# Tuning a nanobody against an HTH tetR-type domain-containing protein

The target, an HTH tetR-type domain-containing protein: MPTPESEPARPHRLPAAEGVTGPVPGTGPGGAAQPVRALADRKRQPSGDEARGRAMRAAISAIAEKGTAAVRMSDIAARAGMSTGHILYHFGKKDRLLLEVLAWSEADLGARFQQAADEAASPAEKLALFVRYYLPRHQGDERYALWTQVLAQRHDDAGRHLLTALSDAWEERLEAILREGQALGRFAAVDPSEFVIRAVAMLNGLSGDVMFGRSRWQHASAHSFALSALERELRPGGRA

The starting nanobody, numbered sequentially: EVQLVESGGGLVQAGGSLRLSCVASGINIGLYFMAWYRQPPGNERDWVATIYLEIKVYADSVKGRFTVSRDNAKNTLYLQMNSLEPEDTATYYCWDNTREIWGQGTLVTVSS

All structures and binding effects here came from a prediction model, with nothing measured in a laboratory.

## Round 1

With Phe33→Pro/Lys56→Thr/Thr98→Asn, the nanobody was expected to be a far weaker binder, so the starting design stayed. Its Phe33 had nestled against a target patch including Leu99 and Leu162, while its Thr98 had touched target Phe91 and hydrogen-bonded to target Glu100. The mutant could not be placed reliably, leaving the cause unclear.

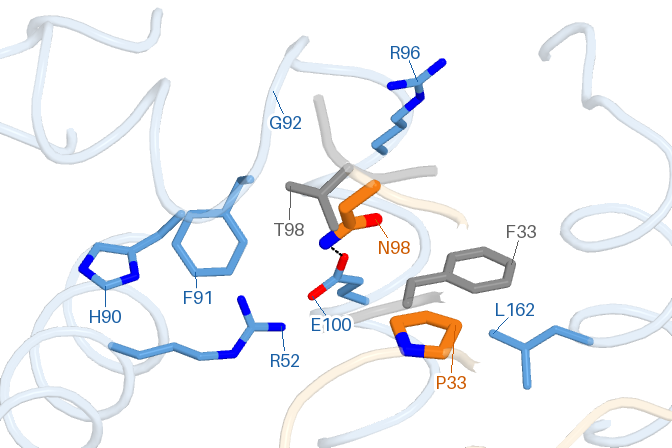
Thr98→Asn and Phe33→Pro, with old side chains gray, new ones orange, and target residues including Phe91, Glu100 and Leu162 blue. Only one of the repeated predictions is pictured each time, with dashes for its possible hydrogen bonds; the text follows the consensus of the predictions, so the two can differ.

## Round 2

Phe33→Leu/Leu53→Asn was expected to make a stronger binder and became the best design so far. In CDR1, the smaller Leu33 kept phenylalanine's hydrophobic partners, target Leu99 and Leu162. In CDR2, Asn53 gave up the contact with target Trp104. Nanobody Thr50 and Tyr52 gained hydrogen bonds to the target's Ala158 backbone and Arg52, respectively, which may have outweighed that loss.

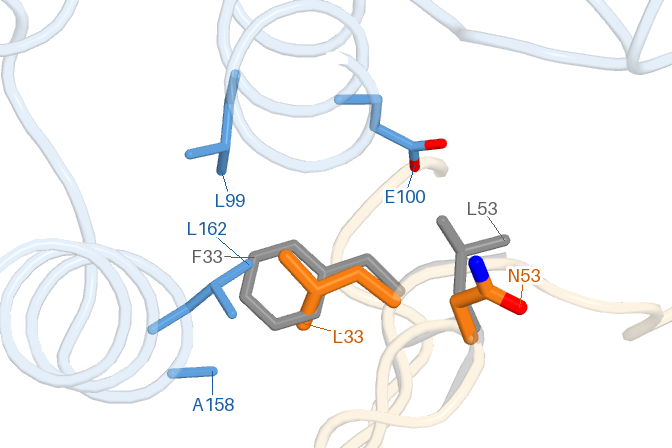
Phe33→Leu/Leu53→Asn with target Leu99 and Leu162, the old nanobody overlaid on the new pose.

## Round 3

Gly26→Tyr left predicted binding about the same and was not kept. The new CDR1 residue hydrogen-bonded to target Tyr89 through its backbone, which needs no aromatic ring. As the nanobody shifted, CDR1 gained contacts with target Asp49 and Arg52, but polar contacts from CDR2 and CDR3 disappeared, perhaps an even trade.

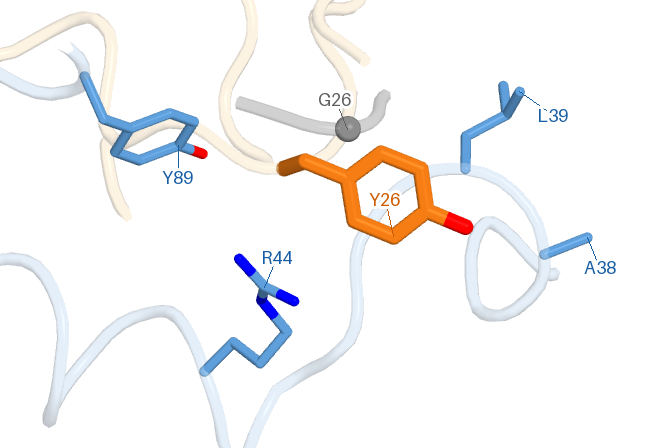
Gly26→Tyr with target Arg44 and Tyr89, the old nanobody overlaid on the new pose.

## Round 4

A stronger binder was expected from Asn53→Leu/Asn97→Tyr/Thr98→Ser, and all three mutations were carried forward. The restored Leu53 again met target Trp104. In CDR3, Tyr97 kept the backbone hydrogen bond to target Arg96 and lay against the target's Arg96, Leu99, Glu100 and Asp156. Nanobody Ser98 retained threonine's bond to target Glu100 and added one to target Arg52. Broader packing and a well-placed hydroxyl may both have helped.

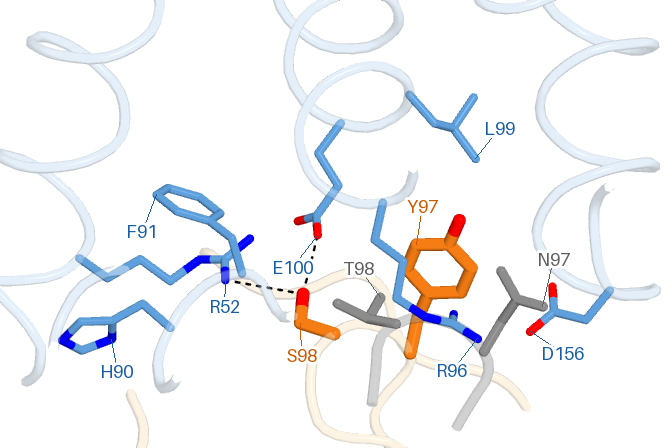
Asn97→Tyr and Thr98→Ser among target Arg52, Arg96, Leu99, Glu100 and Asp156.

## Round 5

The Leu53→Met/Ser98→His/Arg99→Leu variant was expected to be a far weaker binder and was dropped. Met53 still reached target Trp104. His98 made additional contacts around target His90 and Phe91 but lost the bond to target Arg52, and Leu99 only grazed target Tyr89, where arginine had rested. The bulkier histidine may have pushed CDR3 into a poorer fit.

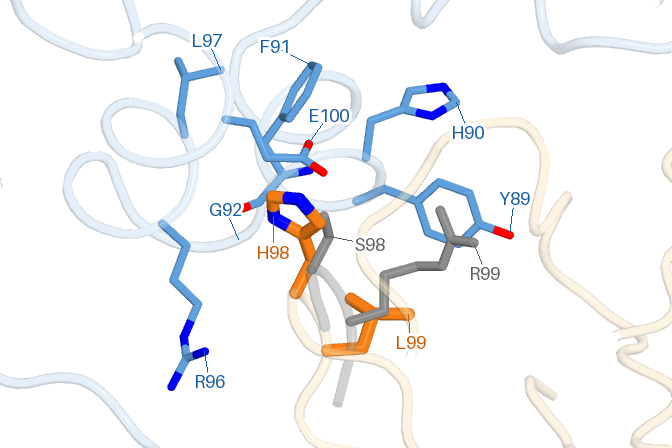
Ser98→His and Arg99→Leu beside target Tyr89, His90, Phe91 and Glu100.

## Round 6

Gly30→Ala/Tyr32→Ser/Tyr97→Asn was expected to bind about as well as the best design so far, which stayed. Ser32 lost tyrosine's hydrogen bond to target His90 and most of its contact with target Arg52. Asn97 gave up the ring's packing but hydrogen-bonded to target Arg96 and Glu100. Those bonds, with new packing by nanobody Leu33 and Tyr52, may have compensated.

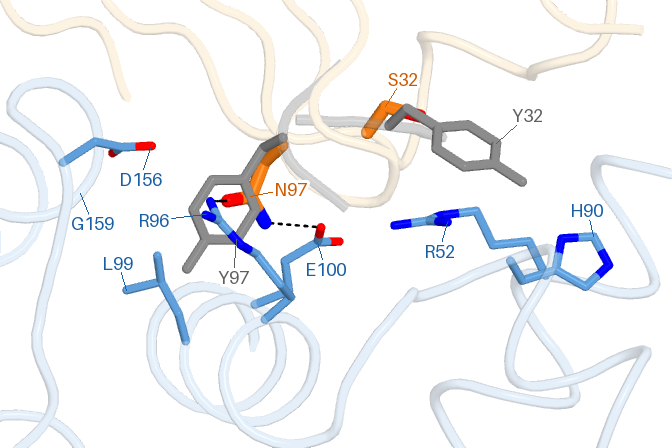
Tyr97→Asn and Tyr32→Ser with target Arg52, His90, Arg96 and Glu100.

## Round 7

In CDR2, Val57→Gln/Tyr58→Glu was expected to give a far weaker binder and was discarded. Val57 had touched target His161 and Ala165, whereas the polar glutamine reached only the alanine. Neither residue at nanobody position 58 made a lasting target contact, so the contacts hardly explained so large a drop.

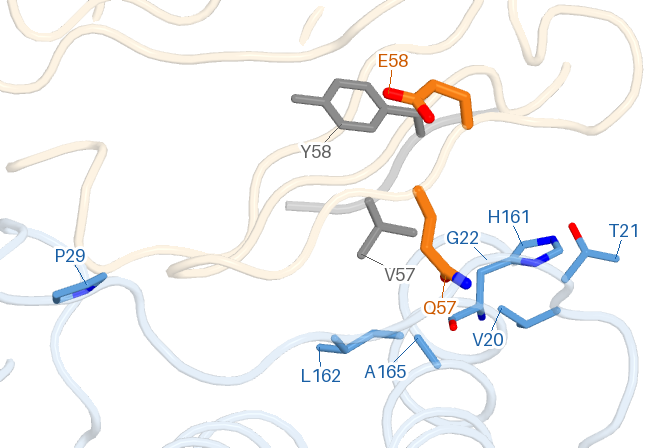
Val57→Gln/Tyr58→Glu with target His161, Leu162 and Ala165.

## Round 8

A far weaker binder was predicted for Ile27→Lys/Tyr97→Asp, which was rejected. Ile27 had only brushed target Asp49, but Tyr97 had been well embedded in the interface. Aspartate removed its ring and may have been repelled by target Glu100 and Asp156, though no dependable pose emerged to check this.

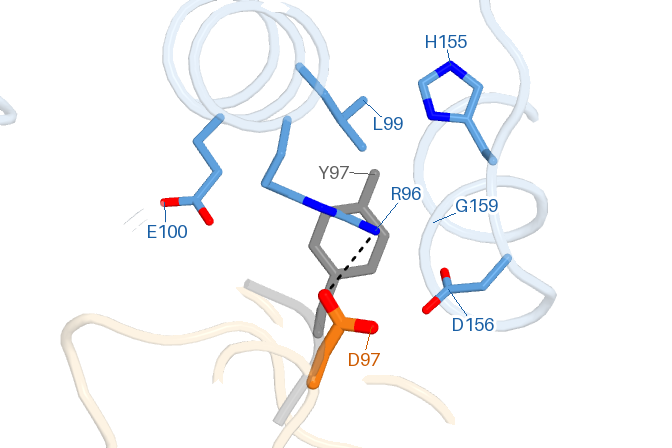
Tyr97→Asp amid target Arg96, Glu100 and Asp156.

## Round 9

The Lys56→Ile mutant was expected to be a comparable binder and was not adopted. Neither side chain at this CDR2 position engaged the target consistently, which may be why swapping a charge for a hydrophobic group mattered little.

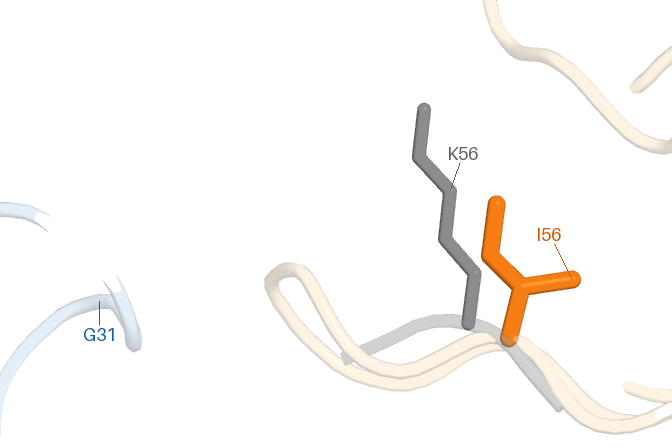
Lys56→Ile with target Gly31.

## Round 10

Lys56→Thr/Tyr97→Asn/Ser98→Thr was expected to yield a weaker binder and was set aside. Asn97 merely skimmed the surface tyrosine had covered, without the hydrogen bonds it made in round 6. Thr98 held target Phe91 and Glu100 but lacked serine's bond to target Arg52. Loosening both CDR3 positions together was a plausible cause.

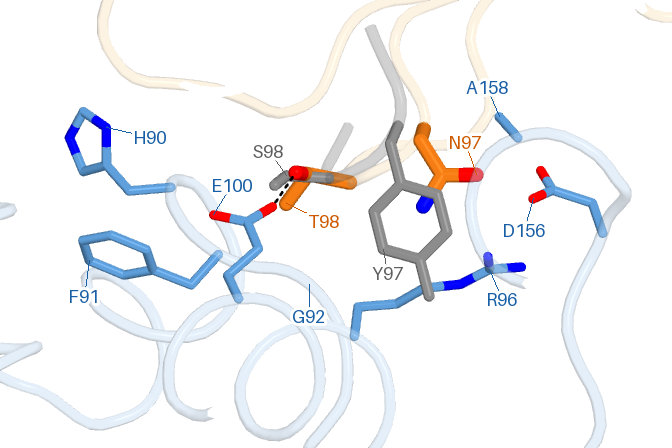
Ser98→Thr and Tyr97→Asn near target Phe91, Arg96 and Glu100.

## Round 11

Expected binding was essentially unchanged by Asn28→Arg, so asparagine stayed. This CDR1 position exchanged a contact with target Asp49 for one with target Gly48. Despite its positive charge, the arginine formed no salt bridge with the aspartate.

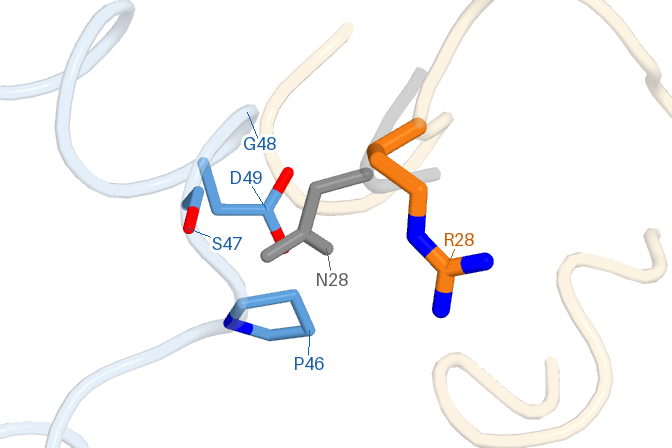
Asn28→Arg beside target Gly48 and Asp49.

## Round 12

With Gly30→Asp/Glu100→Trp, the nanobody was expected to be a weaker binder, and neither mutation was kept. Asp30 scarcely reached target Gly48. In CDR3, Trp100 still leaned on target Arg96 but could not reproduce glutamate's salt bridge. That loss may have contributed, as may nanobody Ser98 slipping off target Phe91.

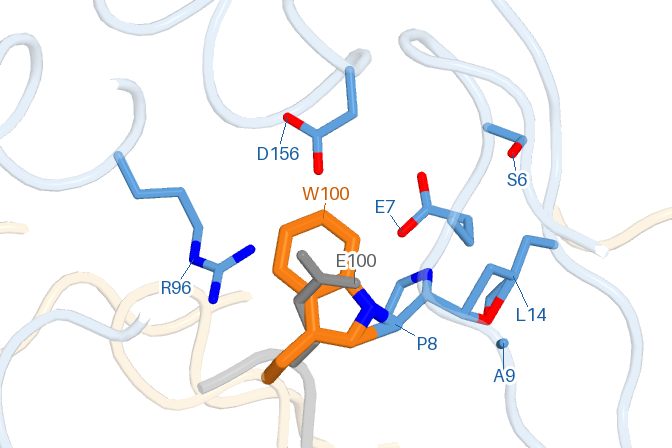
Glu100→Trp with target Arg96 and Asp156, the old nanobody overlaid on the new pose.

## Round 13

Ile29→Ala was expected to produce a stronger binder and became the best design so far. Neither residue held a target contact, so the benefit was probably indirect, perhaps from CDR1 settling differently around a smaller side chain. Nanobody Asn28 and Leu31 left target Asp49, while nanobody Ile27 gained a backbone hydrogen bond to target Tyr89. The nanobody's Leu33 and Tyr37 also picked up target Leu99 and Asp157, respectively.

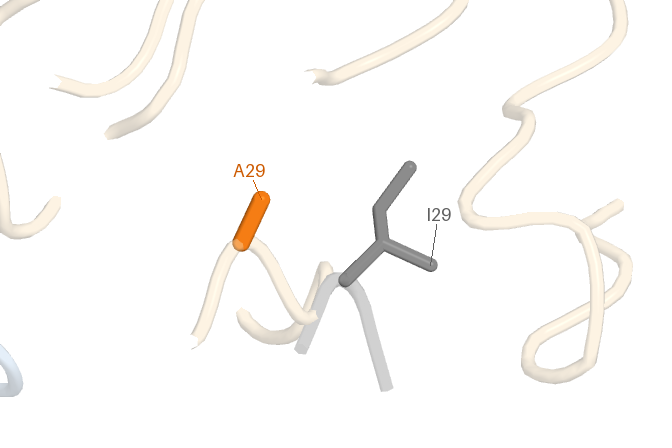
Ile29→Ala, with the old nanobody overlaid on the new pose and no target residue near enough to draw.

## Round 14

The Leu53→Tyr/Val57→Thr/Tyr97→Arg variant was expected to be a far weaker binder and was dropped. Tyr53 kept target Trp104, but Thr57 lost target Ala165. Arg97 formed a salt bridge with target Asp156, yet left target Leu99 and brought its positive charge close to target Arg96. Repulsion and lost packing may have outweighed the new bridge.

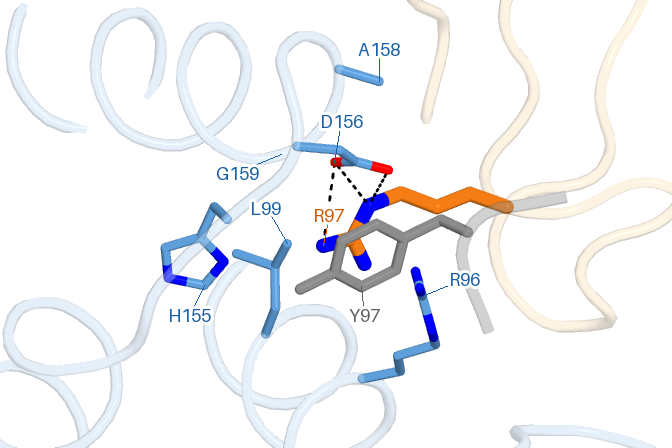
Tyr97→Arg among target Arg96, Leu99 and Asp156.

## Round 15

A similar binder was expected from Ile27→Met/Thr50→Leu/Tyr97→Ile, so the best design so far stood. Met27 preserved the backbone bond to target Tyr89. Leu50 traded a hydrogen bond for packing against target Ala158, His161 and Leu162. This may have offset losses in CDR3, where Ile97 touched only target Ala158 and nanobody Glu100 lost its salt bridge.

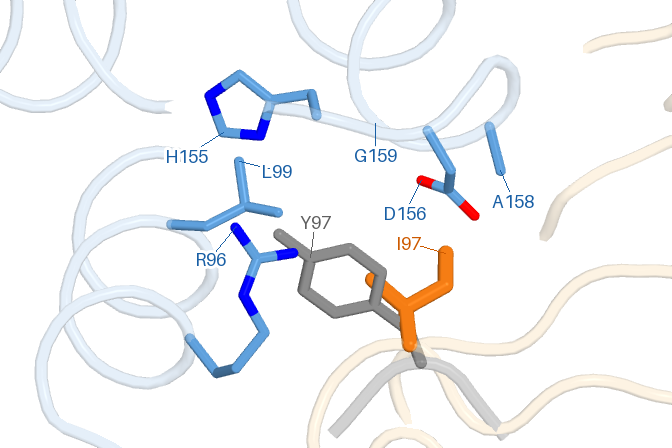
Tyr97→Ile with target Arg96, Asp156 and Ala158.

## What this target wants

The best design overall came from round 13 and carried Ile29→Ala/Phe33→Leu/Asn97→Tyr/Thr98→Ser. It had a confidently predicted interface and was expected to be a far stronger binder than the start.

Its sequence: EVQLVESGGGLVQAGGSLRLSCVASGINAGLYLMAWYRQPPGNERDWVATIYLEIKVYADSVKGRFTVSRDNAKNTLYLQMNSLEPEDTATYYCWDYSREIWGQGTLVTVSS

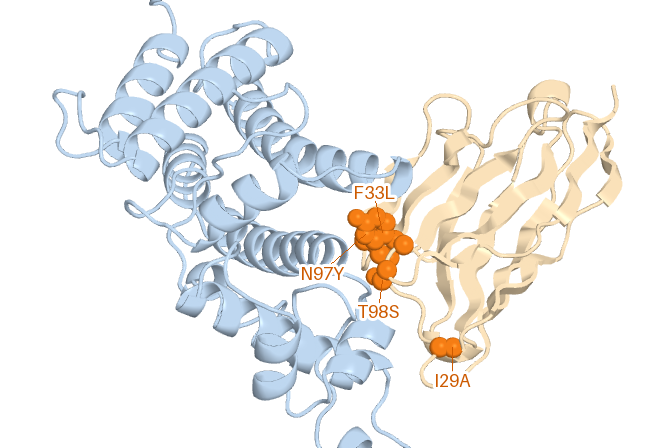
The final complex, with the target pale blue, the nanobody pale orange and side chains differing from the start as orange spheres.

In CDR3, the predictions favored Tyr97 lying across target Arg96, Leu99 and Asp156, a small hydroxyl at position 98 bridging target Arg52 and Glu100, and an acid at position 100 facing target Arg96. Other uncharged residues at 97 were tolerated in some combinations.

They also favored hydrophobic side chains along the target's helices: nanobody Leu33 on target Leu99 and Leu162, nanobody Tyr52 and Leu53 on target Trp104, and nanobody Val57 on target His161 and Ala165. Framework Tyr37 and Trp47, never varied, covered target Asp157 and Ala158. Alanine at nanobody position 29 was the only gain traced to a single mutation.

The nanobody changes to avoid were less certain, since each came with other mutations: either charge at 97, histidine or asparagine at 98, proline at 33, polar residues at 57 and tryptophan at 100.